# Antibody Fv variants against the sulfur carrier protein ThiS

The site on ThiS, a sulfur carrier protein from Bacillota, posed a problem of mixed chemistry. Acidic and basic side chains lay beside nonpolar ones, mostly on loops and helices, so a binder had to cover hydrophobic surface without leaving buried charges unpaired. All complexes described here were models, and all binding outcomes were predicted from them rather than measured.

Target sequence: MIVNGKEKKQETPISLTEFLTREGYDGQRVAVEKNGEIIPRAKHPDIQLSDIDTLEIVHFVGGG

Starting Fv: VH: QITLKESGPTLVKPTQTLTLTCTFSGFSFNTPLPQNSWIRQPPGKALEWLASISSSDSKLNNPSLKSRLTVTKDTSKNQVVLTMTNMDPVDTATYYCAREVLNLKRGERDDIWGQGTLVTVSS VL: DIQMTQSPSSLSTSVGDRVTITCRASQDVRGLVAWYQQKPGKAPKLLIYAADRLASGVASRFSGSGSGTDFTFTISSLQPEDVATYFCQQYLVEPETFGQGTKLEIK

Predicted complex (target, then binder):
Amino acid sequence: MIVNGKEKKQETPISLTEFLTREGYDGQRVAVEKNGEIIPRAKHPDIQLSDIDTLEIVHFVGGG
Amino acid sequence: QITLKESGPTLVKPTQTLTLTCTFSGFSFNTPLPQNSWIRQPPGKALEWLASISSSDSKLNNPSLKSRLTVTKDTSKNQVVLTMTNMDPVDTATYYCAREVLNLKRGERDDIWGQGTLVTVSS
Amino acid sequence: DIQMTQSPSSLSTSVGDRVTITCRASQDVRGLVAWYQQKPGKAPKLLIYAADRLASGVASRFSGSGSGTDFTFTISSLQPEDVATYFCQQYLVEPETFGQGTKLEIK
């Protein structure tokens, strides 16, 4: 799996929500692009990640 | 082809609990992660998202309605159920259930909405 | 919550005219904007999603564009059947929020 341009091995499927928590992201303050598609935050728990996926994860910069 | 129909009472009294059921037919095996949502529309006003439930039983409620909302599903009956407590006349609206499908027809989105049911909250 | 502000609130124009409706988000919604058509007494119908993608079976005279906070919905040539109210929606974060609508009429 490629995360923000760096290889990260993912041996078993994991939900996007679990991945974000495990890697120390604040899921309420990030936007996630999986394989070129922005994922709505409401769908993070239902998105499964595998070792073939490419993620771009950015923090929101907006107020608050 | 999936179709949705809302059912439940059309008149409730203030303080009562509203229970609405969304029943779907025409099941599709090509729908990977169905999101089922409840949306309401007061007469002449904007749409307001109420709640959603996913196939993995992930549940989200509109925080502006606090803990008044409960959404559940029964996949054996093809039903999603909304419960809304402590109804008030300002909750008078048409209530819709809707289903969003990801990657339908290779990435084309298709929203499927019920026809809606008007719920009037009055003495 | 992310507010969606639509402009104009109403519009009256002629068959064949180009129609433009705008929607501004109170913060960046990463292009996750949908546009809906609603006729009186009917459920909304999805026309555009992800700012610029046509929903299944929707006529090509409808289009969308925009990024960040500013989004535009266009009907290239207005048809009589396009009389309706149009709504934008952001669906990046909950609560998902809708614009207040634009009522479109024919002169």
């Amino acid at each position: 799996m490629i995360v923000n341009g760096k290889e990260k091995k993912q041996e078993t499927p994991i939900s996007l929500t679990e991945f974000l928590t495990r890697e120390g992201y604040d899921g309420q303050r990030v936007a996630v692009e999986k394989n070129g598609e922005i994922i709505p935050r409401a769908k993070h728990p239902d998105i499964q990640l595998s070792d073939i996926d490419t993620l771009e994860i950015v923090h929101f910069v907006g107020g608050g | 082809q999936i179709t949705l129909k809302e059912s439940g009472p059309t008149l409730v009294k203030p303080t009562q609990t509203l229970t609405l059921t969304c029943t779907f037919s025409g099941f599709s095996f090509n729908t990977p992660l169905p999101q089922n949502s409840w949306i309401r529309q007061p007469p002449g006003k904007a749409l307001e998202w109420l709640a959603s439930i996913s196939s993995s039983d992930s549940k989200l409620n509109n925080p502006s309605l606090k803990s008044r909302l409960t959404v559940t599903k029964d996949t054996s009956k093809n039903q999603v159920v909304l419960t809304m407590t402590n109804m008030d006349p300002v909750d008078t609206a048409t209530y819709y259930c809707a289903r969003e499908v990801l990657n339908l027809k290779r990435g084309e989105r298709d929203d499927i909405w019920g026809q809606g049911t008007l719920v009037t909250v009055s003495s | 919550d992310i507010q969606m502000t639509q402009s104009p609130s109403s519009l009256s124009t002629s068959v064949g005219d180009r129609v433009t409706i705008t929607c501004r988000a109170s913060q960046d919604v990463r292009g996750l904007v949908a546009w809906y058509q609603q006729k009186p007494g009917k459920a909304p119908k999805l026309l555009i999603y992800a700012a610029d993608r046509l929903a299944s079976g929707v006529a090509s005279r409808f289009s969308g564009s925009g990024s960040g906070t500013d989004f535009t919905f266009t009907i290239s040539s207005l048809q009589p059947e396009d009389v309706a109210t149009y709504f934008c929606q952001q669906y990046l974060v909950e609560p998902e929020t809708f614009g207040q609508g634009t009522k479109l009429e024919i002169k």

The prefixes H: and L: mark the binder's heavy and light chains, and target residues carry no prefix. Numbering runs sequentially along each chain and follows no antibody scheme. Each mutant was built from, and compared with, the best design up to that point, termed the working design.

## H:S56G

H:S56G was strongly disfavored by the calculation. This CDR-H2 serine had formed a hydrogen bond to D46, on a helical part of the target, and the mutant could not be placed reliably. Loss of the hydroxyl probably deprived the carboxylate of a partner, and glycine may also have loosened the loop.

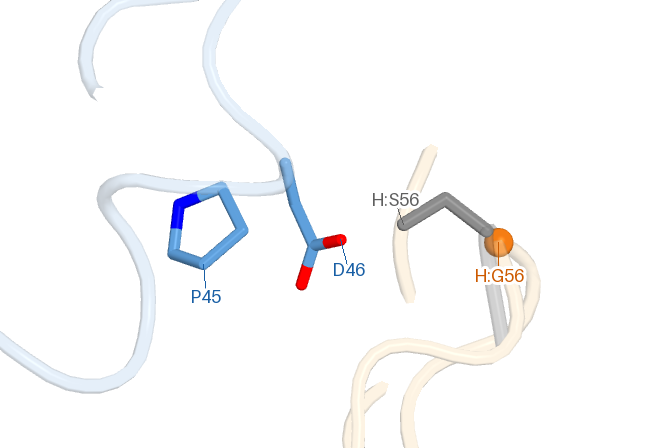
H:S56G is shown with P45 and D46, with the old side chain in gray, the new residue in orange and target residues in blue. The close-ups each come from a single predicted structure, whose polar contacts are dashed; the text counts only contacts that most of the models share.

## H:S56I

The calculation also disfavored H:S56I, though less severely. No dependable binding geometry emerged. Isoleucine supplied bulk that glycine lacked, but neither side chain could donate a hydrogen bond to D46, which pointed to the serine hydroxyl as the useful feature.

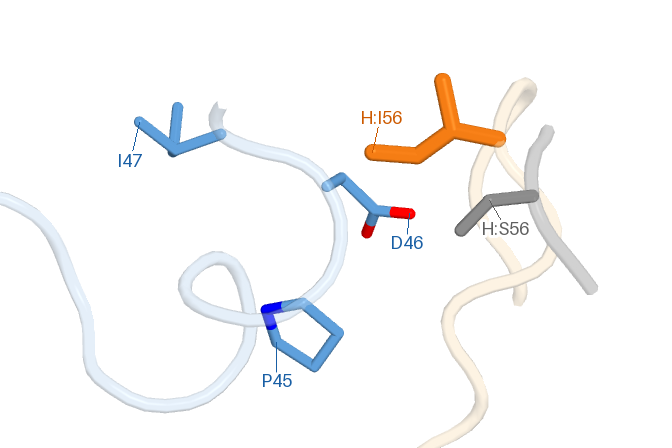
H:S56I is laid onto the earlier design's pose, beside P45, D46 and I47.

## H:E100W and H:L102Y

Together, H:E100W and H:L102Y in CDR-H3 were strongly disfavored. H:E100 had formed a salt bridge with K43, which H:L102 only grazed, and the mutant's placement was uncertain. The aromatic rings may have crowded the lysine while removing its countercharge, but the two mutations were not separated.

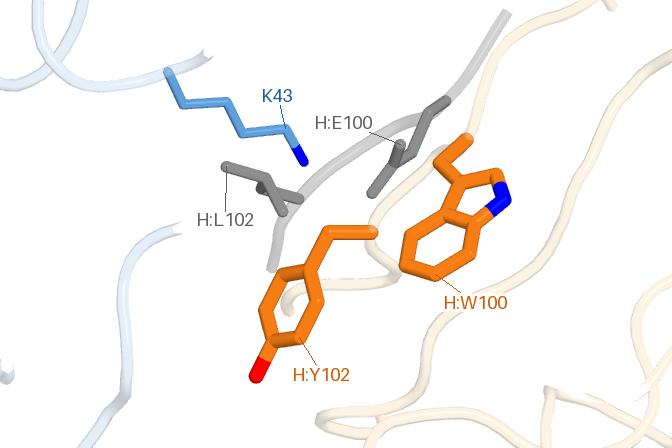
H:E100W and H:L102Y are shown with K43.

## H:S54T and H:S56R

The pair H:S54T and H:S56R was disfavored. Both serines had been hydrogen-bonded to D46, and the model gave no trustworthy arrangement for their replacements. Although threonine retained a hydroxyl and arginine offered a complementary charge, one or both may have been too bulky for that close approach.

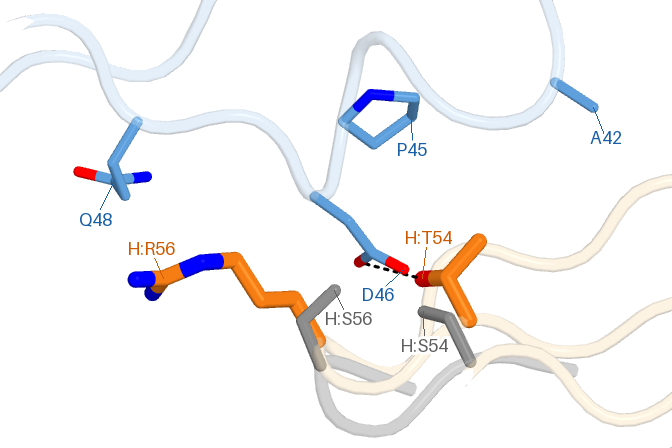
H:S54T and H:S56R are shown with A42, P45, D46 and Q48.

## L:V93T

L:V93T was strongly disfavored by the calculation. The CDR-L3 valine had rested against R41 and F60, whereas the mutant had no well-defined position on the target. Threonine nearly matches valine in shape, so the likely cost was a hydroxyl facing the phenyl ring and the arginine's aliphatic stem.

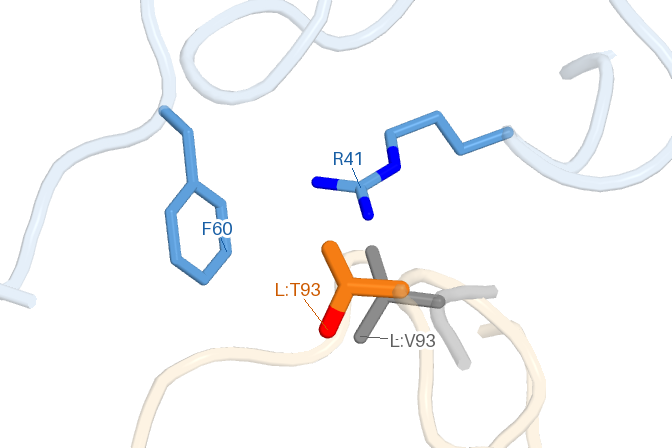
L:V93T is shown with R41 and F60.

## L:G31N and L:V93I

Combining L:G31N with L:V93I gave a strongly disfavored mutant. L:G31 in CDR-L1 had made no persistent target contact, while L:V93 had lain against R41 and F60. The new complex was too uncertain to interpret, and this pair alone could not show which mutation was responsible.

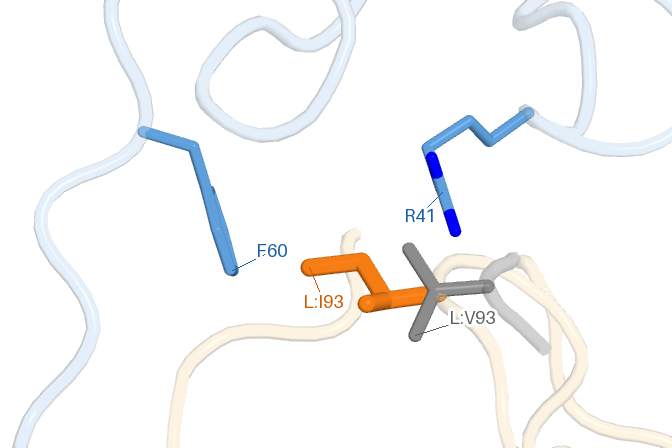
L:V93I from the double mutant is shown with R41 and F60.

## L:L32Q

The calculation strongly disfavored L:L32Q. This CDR-L1 leucine had covered I38 and P40 on a target loop, and no reliable complex was obtained with glutamine. A polar amide was presumably a poor match for that hydrocarbon surface.

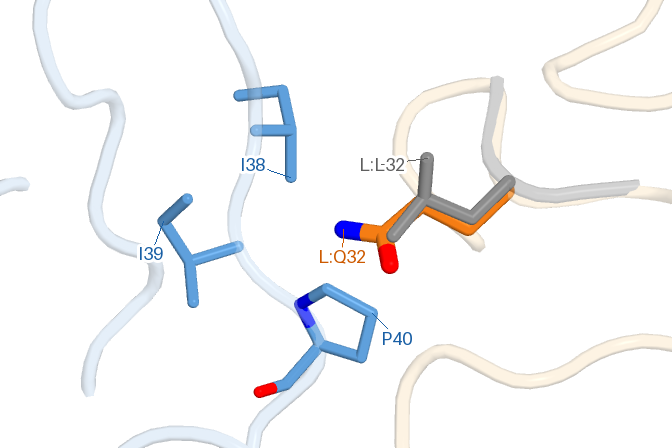
L:L32Q is laid onto the earlier design's pose, beside I38, I39 and P40.

## L:V93I

On its own, L:V93I was disfavored. Its contacts could not be assigned with confidence. Taken with the threonine result, this suggested that the space beside R41 and F60 suited a side chain both nonpolar and small. The penalty was milder than in the double mutant, implying that L:G31N had added a cost there.

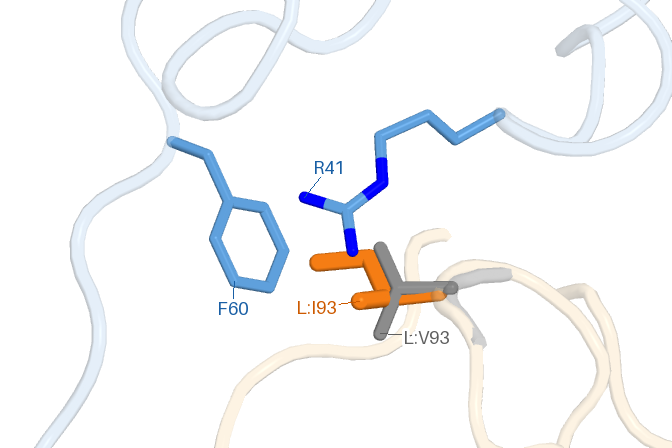
The single mutation L:V93I is shown with R41 and F60.

## L:L32K

L:L32K was strongly disfavored. Replacing the leucine over I38 and P40 again left the binding geometry unresolved. Lysine, like glutamine, would have had to shed water from a polar tip against nonpolar residues, a plausible common cause. The starting Fv remained the working design.

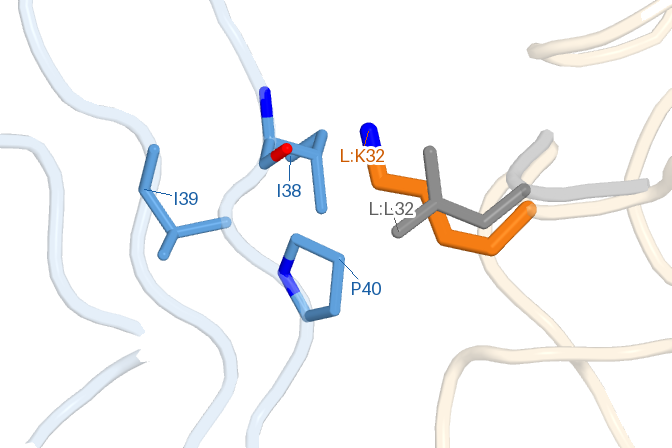
L:L32K is laid onto the earlier design's pose, beside I38, I39 and P40.

## H:P34L

H:P34L in CDR-H1 was strongly favored by the calculation. The proline had made no lasting contact and the leucine only brushed K43, so direct packing explained little. Elsewhere, H:L33 gained a backbone hydrogen bond to K43, H:L102 settled against P40 and H:L104 against I39, while the salt bridge from H:E100 to K43 was lost. Replacing the rigid proline may have let CDR-H1 and the neighboring CDR-H3 fit the target more closely. This mutant became the working design.

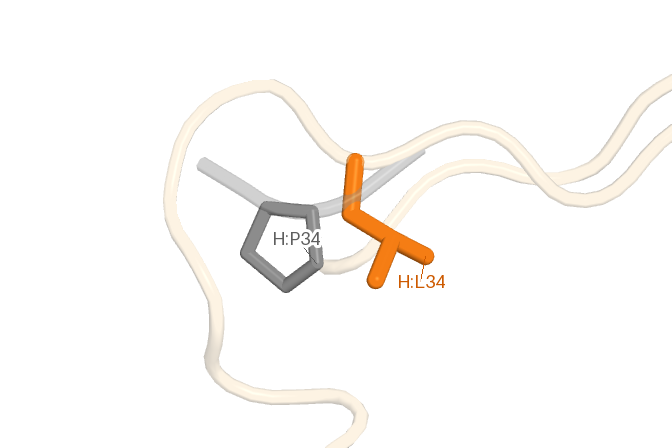
H:P34L is shown with no target residue close enough to be drawn.

## H:S54H

Relative to the new working design, H:S54H was disfavored. The serine's hydrogen bond to D46 gave way to histidine packing against R41 and F60, with the Fv in a different pose. The ring probably could not fit where the small hydroxyl had met D46.

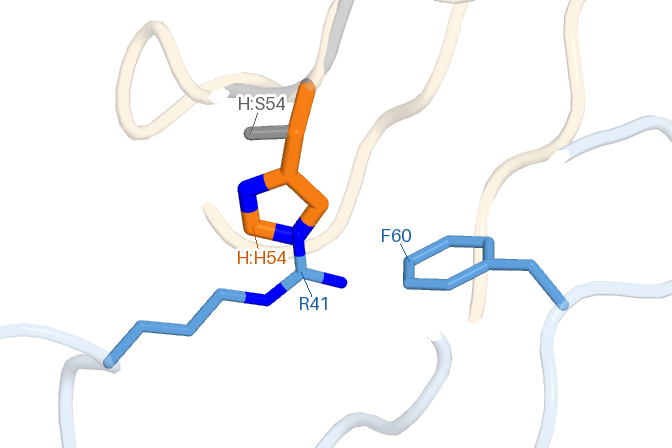
H:S54H is shown with R41 and F60, with the old binder laid onto the new pose.

## H:L104I

The calculation disfavored H:L104I in CDR-H3. Isoleucine kept the contact with I39 and also reached I47, but H:L33 lost its own packing against I47. Branching nearer the backbone may have displaced a useful neighboring contact, and leucine was retained.

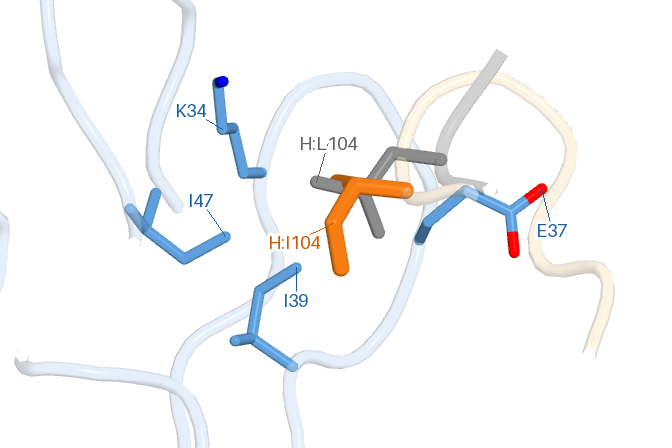
H:L104I is shown with K34, E37, I39 and I47.

## H:S54D

H:S54D was strongly disfavored. Where serine had bonded to D46, aspartate instead formed a salt bridge with R41 in an altered pose. Repulsion between carboxylates plausibly drove the shift. As with histidine, a new contact did not appear to compensate for leaving D46.

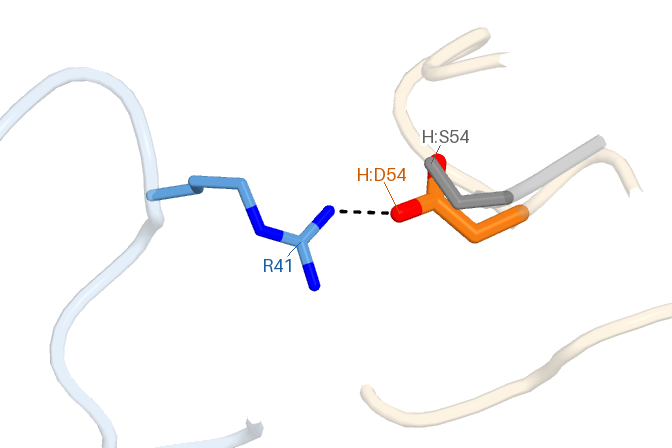
H:S54D is shown with R41, with the old binder laid onto the new pose.

## L:R30F and L:G31N

L:R30F and L:G31N were jointly favored by the calculation. The arginine had lain against I38, and phenylalanine covered both I38 and the strand residue A31. The asparagine made only glancing contact with I38, where glycine had made no steady contact. Broader nonpolar coverage was a reasonable explanation, although neither mutation was tested alone. Both were carried forward.

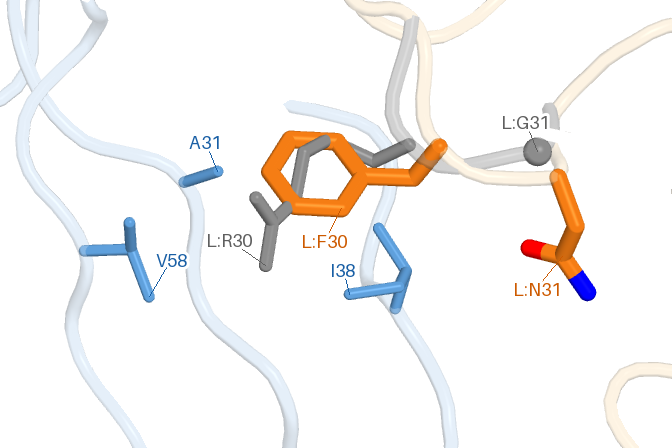
L:R30F and L:G31N are shown with A31, I38 and V58.

## H:G107R

The calculation favored H:G107R in CDR-H3. Glycine had scarcely reached E37, whereas arginine lay along it, formed a salt bridge with it and donated a hydrogen bond to the N35 backbone. The salt bridge between H:E100 and K43 also returned. A long cationic side chain appeared well suited to this acidic loop, and the mutation was kept.

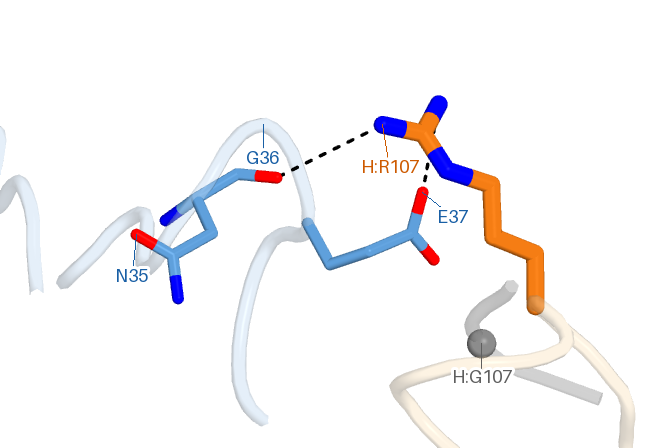
H:G107R is shown with N35, G36 and E37.

## H:P34L, H:G107R, L:R30F and L:G31N combined

The best design overall carried these four mutations and was strongly favored over the starting Fv, with a confidently predicted interface.

Final Fv: VH: QITLKESGPTLVKPTQTLTLTCTFSGFSFNTPLLQNSWIRQPPGKALEWLASISSSDSKLNNPSLKSRLTVTKDTSKNQVVLTMTNMDPVDTATYYCAREVLNLKRRERDDIWGQGTLVTVSS VL: DIQMTQSPSSLSTSVGDRVTITCRASQDVFNLVAWYQQKPGKAPKLLIYAADRLASGVASRFSGSGSGTDFTFTISSLQPEDVATYFCQQYLVEPETFGQGTKLEIK

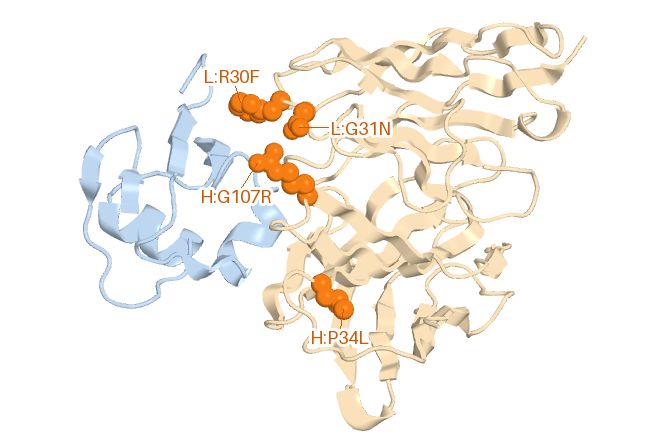
The whole final complex is shown with the target in pale blue, the binder in pale orange and side chains that differ from the start as orange spheres.

The predictions favored nonpolar cover for the target's I38, I39, P40 and F60. This came from leucines at L:32, L:92, H:102 and H:104 and from the aromatic L:Y91 and L:F30, the latter introduced together with L:N31. The compact L:V93 lay against R41. Leucine was preferred to proline at H:34, apparently through its effect on neighbors such as H:L33, which engaged K43, D46 and I47.

Around that surface, the favored models gave charged residues polar partners: the small hydroxyl side chains of H:S54 and H:S56 for D46, the arginines L:R53 and H:R107 for E37, L:E94 for R41, and H:E100 with H:Q35 for K43. The backbones of L:L92 and R41 were also hydrogen-bonded.

The predictions argued against polar side chains at L:32, added polarity or bulk at L:93, isoleucine at H:104, paired aromatics at H:100 and H:102, and loss of either serine facing D46, especially to aspartate at H:54 or glycine at H:56.